Minibinder swaps against a turtle CEACAM16-like protein

An exposed phenylalanine marked one end of the binding site on carcinoembryonic antigen-related cell adhesion molecule 16-like, a protein from turtles of the family Emydidae. From there the site ran across a face of strands, past a tyrosine and a patch of aliphatic side chains, to a rim of charged and polar residues. The binder was a three-helix minibinder of 63 residues. All structures and binding effects described here were predicted by computer, and none was measured.

Target sequence, possibly a single domain: MGGLSGTNPCPPWGTAWMGRILAVSVLFSSLLPARASVTLMPVPPQPRVGQAVTLAVQGMQGPAQLCAWYRGLTTARSQRILIFVPPWELHRGPAFTGRETPANDCSLRIIGVTPQDSGDYTLVFQAGGRYAETFGRLQVSGKSNGGAVEVDRMGPGFTPN

Starting binder: MSYQEYLREKRREARGLGPEEMREDWKRTMKEILEELIEIYEKRGPDSEYMLRYLRRLLRQVQ

A model of the two together, with the target as the first chain:
């Protein structure tokens, strides 16, 4: 009778090994800032006038279900740039300039940036069944390449309004 | 304090809201967005049924 008494040899990754890994992970996690939150990173960090920039979404948990972008630290409808329902439903807001394109992860690409694009941005989103908001800041370099934005491929999408 | 935490605090201070009230503000904002979209798709007629079911599912997740 005895049956399964032969956990032999005990794997080196038994409870003792798992404990060392878990202990290191817990300590490291305790020392990190709260990385559970979603953040926005401009790429490049300081675009020059006329260049493109992406407000890249970092740390989103699960697939993006809805993205709403706003100019400034606000969710006032007058400052809404767009609402995006990945992968293809785009609804323009009053602050939409035709230079903005959302990605499926809620990242926002802005082409032909101008000094007026500098400032704060708000993203309100739903992802993985959860909802939240986050903020980013864009600083456009004052060096001009000739200024004007050429927005030629940024239609309203094909969601009629 | 991280930059994100700083911005959240400034929004909270400007609105006079505590942390729990700010979380409810996000819920209200998302609910308003979803209700706006649902109205748009309801006006488009029957070809929008898939999108309406999806948006209504998202709305239930906020409530």
């Amino acid at each position: 009778m005895g049956g399964l008494s032969g956990t032999n040899p005990c794997p080196p990754w038994g409870t003792a090994w798992m404990g060392r890994i878990l202990a290191v992970s817990v300590l490291f996690s305790s020392l990190l800032p709260a990385r559970a939150s979603v953040t926005l990173m401009p790429v490049p960090p300081q675009p020059r006038v006329g260049q493109a920039v992406t407000l890249a979404v970092q740390g989103m948990q699960g697939p993006a279900q809805l993205c709403a972008w706003y100019r400034g630290l606000t969710t006032a409808r007058s400052q809404r740039i767009l609402i995006f329902v990945p992968p293809w439903e785009l609804h323009r807001g009053p602050a939409f300039t035709g230079r903005e394109t959302p990605a499926n992860d809620c990242s926002l690409r802005i082409i032909g940036v101008t000094p007026q694009d500098s400032g704060d941005y708000t993203l309100v989103f739903q992802a993985g069944g959860r909802y939240a908001e986050t903020f980013g800041r864009l600083q456009v370099s004052g060096k001009s390449n000739g200024g004007a934005v050429e927005v030629d491929r940024m239609g309203p999408g094909f969601t009629p309004n | 304090m991280s930059y994100q935490e700083y911005l959240r605090e400034k929004r909270r201070e400007a609105r006079g809201l505590g942390p729990e009230e700010m979380r409810e503000d996000w819920k209200r904002t998302m609910k308003e967005i979803l209700e706006e979209l649902i109205e748009i798709y309801e006006k488009r007629g029957p070809d929008s049924e898939y999108m309406l079911r999806y948006l209504r599912r998202l709305l239930r997740q906020v409530q």

Each mutant was made from the reference, the best design up to that point, and compared with it. Its swaps were carried forward only if it became the new reference. Residues belong to the binder unless identified as the target's.

The first mutant was Q4L, in helix 1. Q4 had rested on target T39 and hydrogen bonded to target T134 and the backbone of target F135. Predicted binding was about unchanged. Leucine, which has no polar side-chain atoms, only grazed target S37 and F135, so the glutamine's hydrogen bonds appeared dispensable.

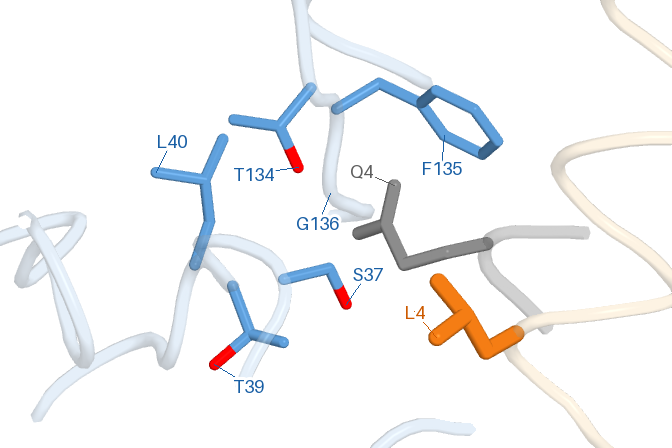
Q4L near target T39, T134 and F135, with the old side chain gray, the new one orange and target residues blue. Only one of the repeated predictions is pictured each time, with dashes for its possible hydrogen bonds; some don't hold up in repeat predictions, and the text doesn't count them.

R15N was paired with L55M. R15, in helix 1, had brushed target T75, while L55, in helix 3, had no lasting contact. The calculation had no preference between mutant and reference. N15 brushed target L73 and M55 reached target V85, a hydrophobic contact that brought no evident gain.

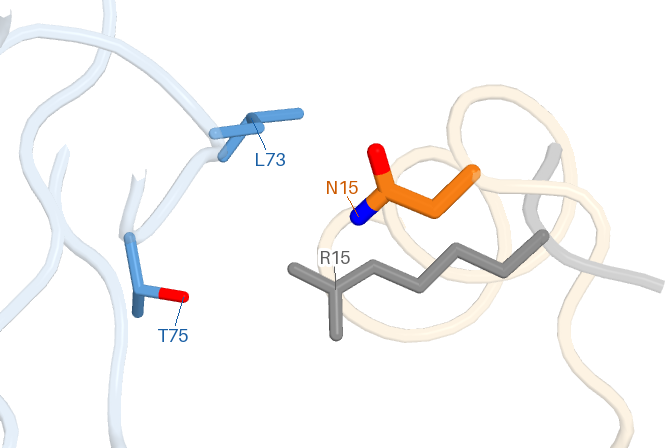
R15N with target L73 and T75.

Q4R came with M22F, replacing the hydrogen-bonding glutamine and a helix 2 methionine that just reached target E133. This mutant was expected to bind about as well as the reference. R4 stayed on target T39 and hydrogen bonded to target S37, while F22 remained marginal. Position 4 seemed to tolerate quite different chemistries.

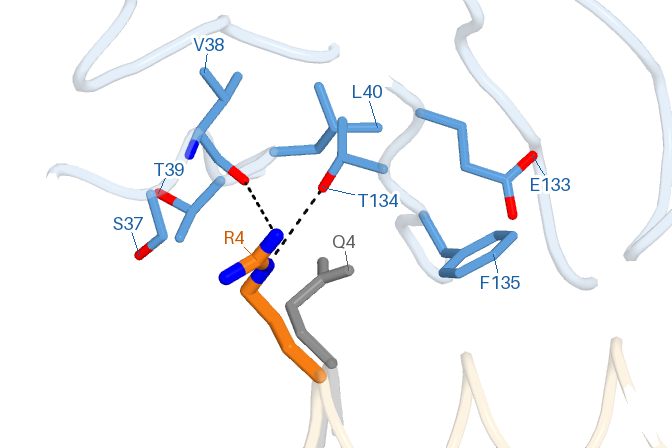
Q4R among target S37, T39, T134 and F135.

M30T and L37S changed the middle of helix 2. M30 had nestled among target L66, V124, F125, Q126 and Y131, and L37 had lain against target I83 and H91. The calculation strongly disfavored the pair. T30 reached only target Y131, and the new serine scarcely met the leucine's former partners. Short polar side chains probably left this largely hydrophobic surface poorly covered, though the loss could not be divided between the swaps.

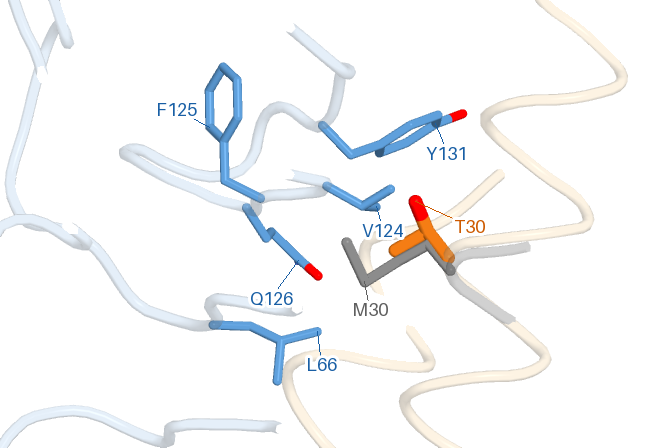
M30T with target L66, V124, F125, Q126 and Y131.

R23K was combined with L58Q. R23, in helix 2, had no regular partner, whereas L58, in helix 3, lay on target Q65 and Q126 and bonded to the latter through its backbone. Predicted binding was weaker. K23 remained free of the target, and Q58 touched and hydrogen bonded to target Q126 but left target Q65. A polar amide may have been costly to bury there, although R23K could also have contributed.

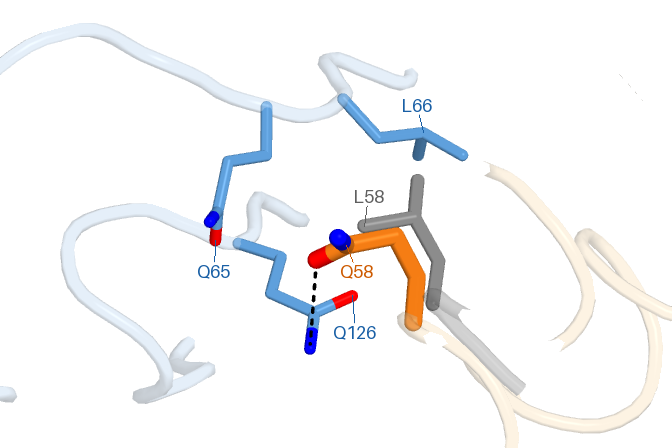
L58Q beside target Q65, L66 and Q126.

L37I and Y41L altered the leucine on target I83 and H91 and a helix 2 tyrosine that both touched and hydrogen bonded to target E89 and H91. The calculation rated the mutant level with the reference. I37 kept the leucine's partners, L41 touched only target E89, and L55 gained target V85. A similar aliphatic residue apparently served at 37, and the tyrosine's hydrogen bonds did not seem essential.

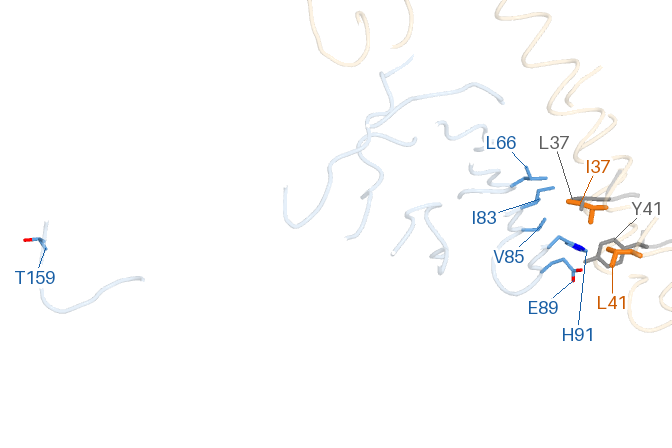
L37I and Y41L with target I83, V85, E89 and H91.

In the mutant carrying I40R and Q61V, the old helix 2 isoleucine had skimmed target H91 and the helix 3 glutamine had hydrogen bonded to target Q126. Predicted binding hardly moved. R40 hydrogen bonded to target H91 but approached the like charge of target R77, while V61 settled against target Q126 and Y131. Gains and losses may have cancelled.

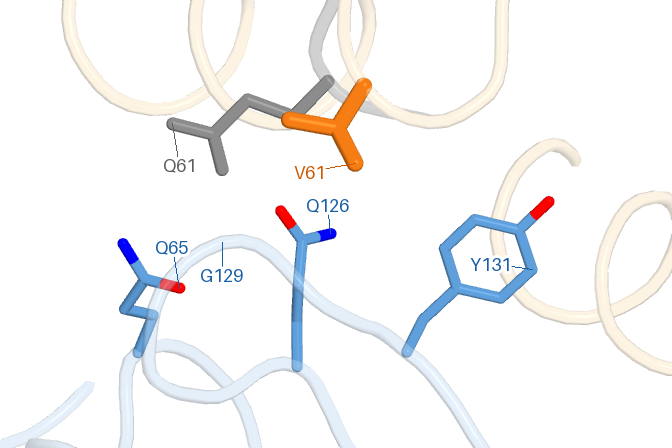
Q61V with target Q126, G129 and Y131.

Q4S was tried with W26T. Q4 had held its contacts with target T39, T134 and F135, and W26, in helix 2, had covered target A132 and E133, hydrogen bonding to the latter. This mutant was expected to be a stronger binder and became the reference. S4 made no persistent contact, while T26 preserved the tryptophan's interactions and added target Y131. The compact threonine may have let the helix sit more snugly on the strand, but neither swap was tested alone.

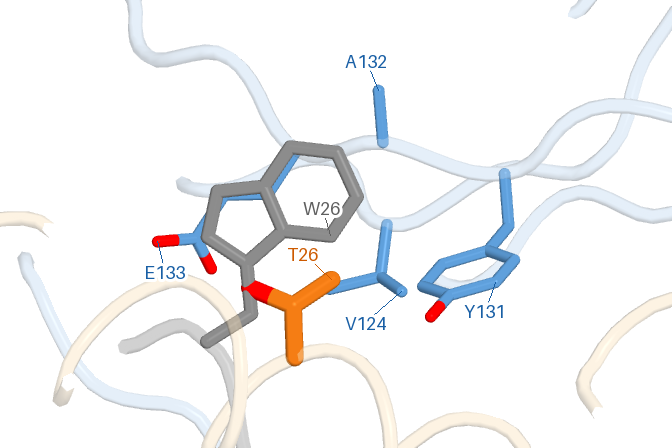
W26T against target Y131, A132 and E133.

K10Y and K27F replaced a helix 1 lysine that grazed target L73 and a helix 2 lysine resting on target Y131. The calculation neither favored nor disfavored them. Y10 found no stable partner, and F27 stayed on target Y131. An aromatic ring seemed to offer little there beyond what the lysine's hydrocarbon stem supplied.

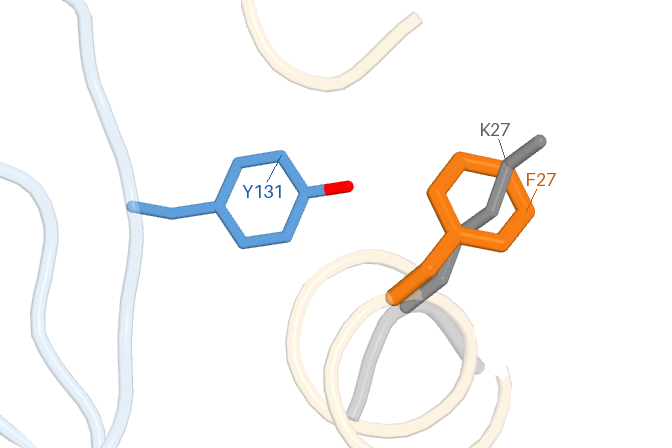
K27F beside target Y131.

L34I, on its own, changed a helix 2 leucine that leaned on target L66. Predicted binding stayed much the same. I34 only skimmed target L66 and Q126, but L58 now reached target L66 and may have made up the difference.

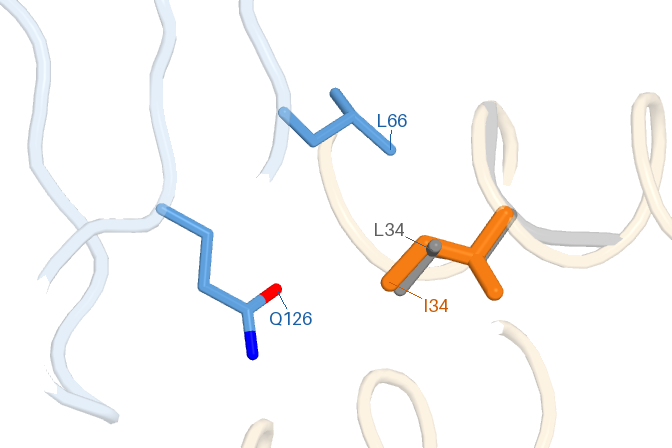
L34I with target L66 and Q126.

The same swap of the leucine on target L66, L34I, was then joined by P46I, at a loop position with no target contact. No real change in affinity was predicted. I34 and L58 behaved as before, and I46 stayed clear of the target, which probably explained its lack of effect.

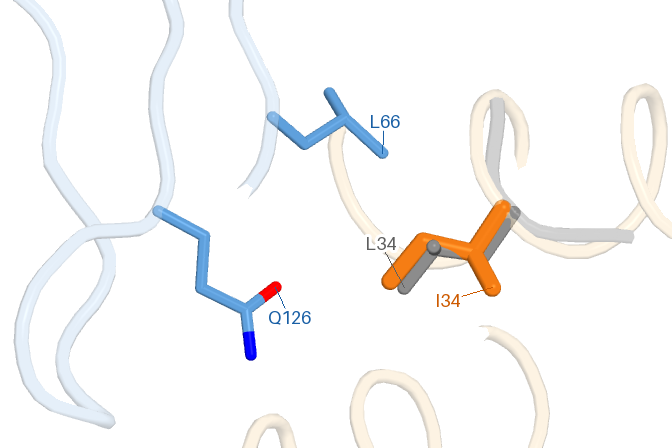
L34I near target L66 and Q126, in the mutant also carrying P46I.

K10R and P46E changed the lysine at the fringe of target L73 and that same loop proline. The mutant was expected to be neither a stronger nor a weaker binder. R10 lay across target L73 and F135 and formed a salt bridge with target E133, while E46 made no contact. Exposed ion pairs often barely repay the cost of shedding water, which may have applied here.

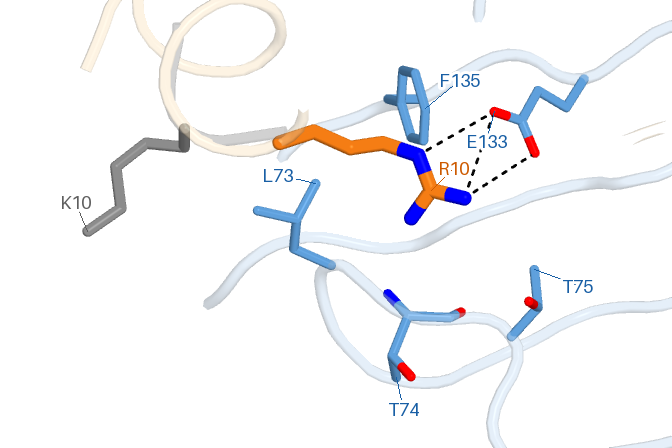
K10R with target L73, E133 and F135, the old binder laid onto the new pose.

R15N returned as a single swap, with the arginine now lightly touching target T75 and F135. Binding was predicted to be comparable. N15 had no lasting partner, which agreed with the earlier mutant in suggesting that position 15 was peripheral.

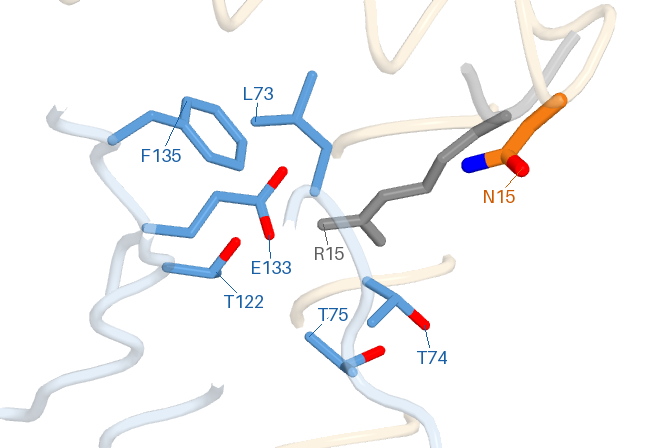
R15N near target L73, T75 and F135.

G18T replaced a glycine in the loop between helices 1 and 2 that made no contact with the target. The calculation favored it, and the mutant became the reference. T18 did not reach the target either. Elsewhere, Y3 gained a hydrogen bond to target R137, and S4 met target T39 and bonded to the backbone of target L40, while T29, Y54 and Q61 each gave up an interaction. A less flexible loop may have repositioned helix 1, though the contacts alone did not explain the gain.

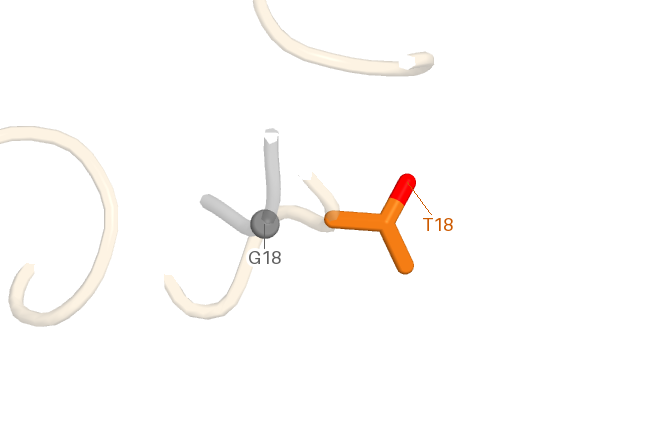
G18T, with no target residue close enough to be drawn.

L34V and L37P changed the leucine on target L66 and the leucine on target I83 and H91. The mutant was expected to be a weaker binder. Both new residues kept those partners, but helix 1 lost contacts with target L40, T74 and R137. Proline lacks the backbone NH that a helix needs, so distortion of helix 2 was a plausible cause, with the smaller valine perhaps adding to it.

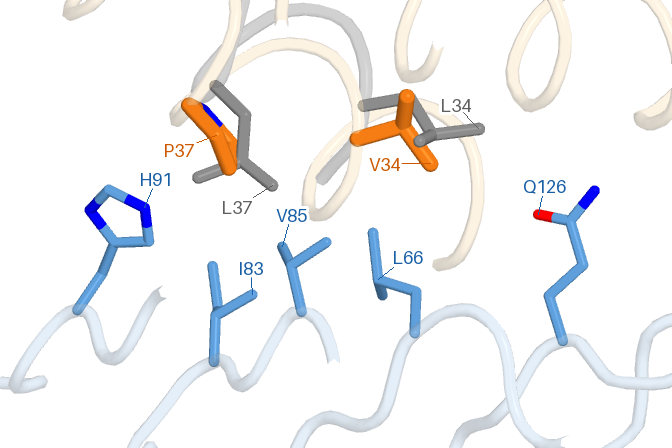
L37P and L34V with target L66, I83 and H91.

E36I was paired with L37F. E36 had formed salt bridges with target R77 and R80, next to L37 on target I83 and H91. These swaps were disfavored by the calculation. I36 made only glancing contacts, while F37 spread onto target V85 and E89, and Y41 lost its hold on target H91. The arginines had been left without their acidic partner, and the bulky ring may have crowded Y41; either could have accounted for the result.

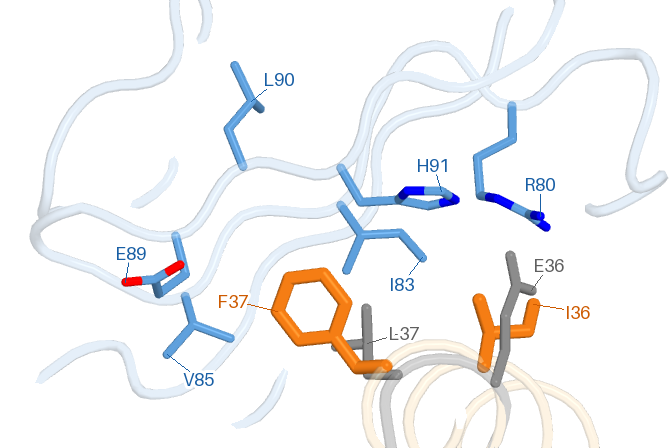
L37F and E36I with target R80, I83, V85, E89 and H91, the old binder laid onto the new pose.

Y3I and K27R replaced the helix 1 tyrosine that touched and hydrogen bonded to target R137 and the lysine on target Y131. Predicted binding was stronger, and this mutant became the reference. I3 scarcely reached target R137 and R27 remained on target Y131, while L7 gained target D120 and Q61 regained target G129. Arginine's flat, charged head can stack well on a tyrosine ring, and the smaller residue at 3 may have let helix 1 settle, but the two effects were not separated.

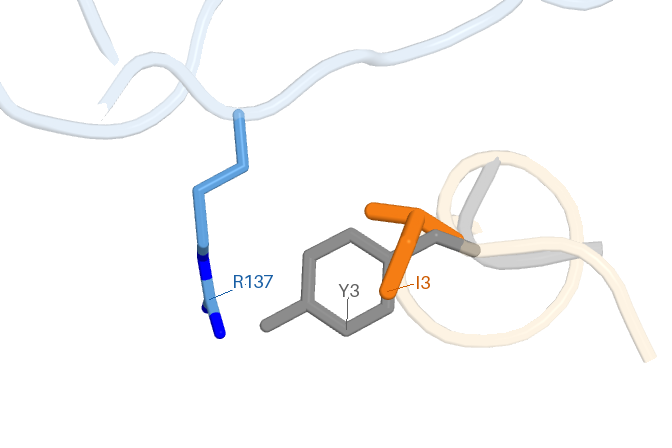
Y3I beside target R137.

R8I was combined with I33S. R8, in helix 1, had lain on target F135 and hydrogen bonded to the backbone of target E133; I33, in helix 2, had bridged target L66 and I83. The mutant was expected to be a much weaker binder. I8 lost touch with the target, and S33 only brushed target Y70, R80 and I83. S4 also lost its hydrogen bonds to the target backbone, and D25 came near the like charge of target E133. Loosening helix 1 while uncovering the hydrophobic patch probably caused the drop, in unknown proportions.

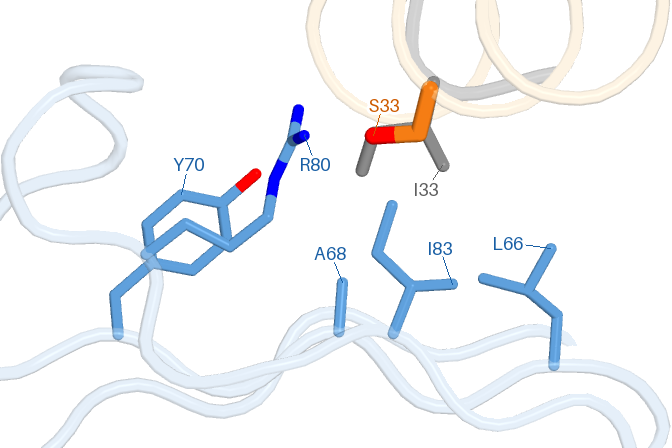
I33S among target L66, Y70, R80 and I83.

E5R and L58A changed a helix 1 glutamate hydrogen bonded to target S37 and the leucine on target Q65 and Q126. Predicted binding was essentially unaltered. R5 kept the bond to target S37, A58 retained only its backbone bond to target Q126, and Y54 and Q61 picked up target Q65. With neighbors able to compensate, the leucine's bulk seemed unnecessary, suggesting that any harm from the earlier L58Q lay in its polarity.

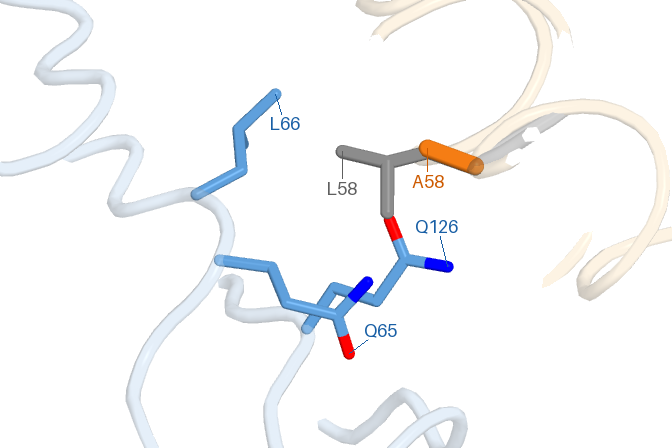
L58A with target Q65, L66 and Q126.

The best design overall was the Y3I and K27R mutant, which also carried Q4S, W26T and G18T. It was expected to be a far stronger binder than the starting design, and its interface was modelled with confidence.

Final binder: MSISEYLREKRREARGLTPEEMREDTRRTMKEILEELIEIYEKRGPDSEYMLRYLRRLLRQVQ

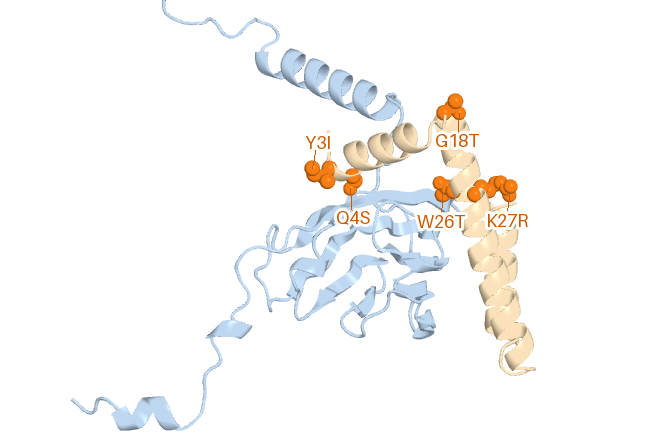
The whole final complex, with the target pale blue, the binder pale orange and side chains that differ from the start as orange spheres.

Taken together, the predictions favored a binder whose helix 2 covered target L66, I83 and V124 with hydrophobic side chains: methionine at 30, isoleucine at 33, and leucine or isoleucine at 34 and 37. Along the edges, they favored keeping glutamate at 36 opposite target R77 and R80, and keeping L7, R8 and R11 around target F135. The preferred design had threonine at 26 on target A132 and E133, arginine at 27 on target Y131, and the smaller I3 and S4 in helix 1, all introduced in pairs. Only threonine at loop position 18 improved predicted binding as a lone swap.

Positions 4, 10, 15 and 46 were tolerant, and extra peripheral contacts seldom helped. The changes to avoid, each inferred from a double mutant, were short polar residues at 30, 33 or 37, proline or a bulky ring at 37, loss of the acid at 36 or the arginine at 8, and glutamine at 58.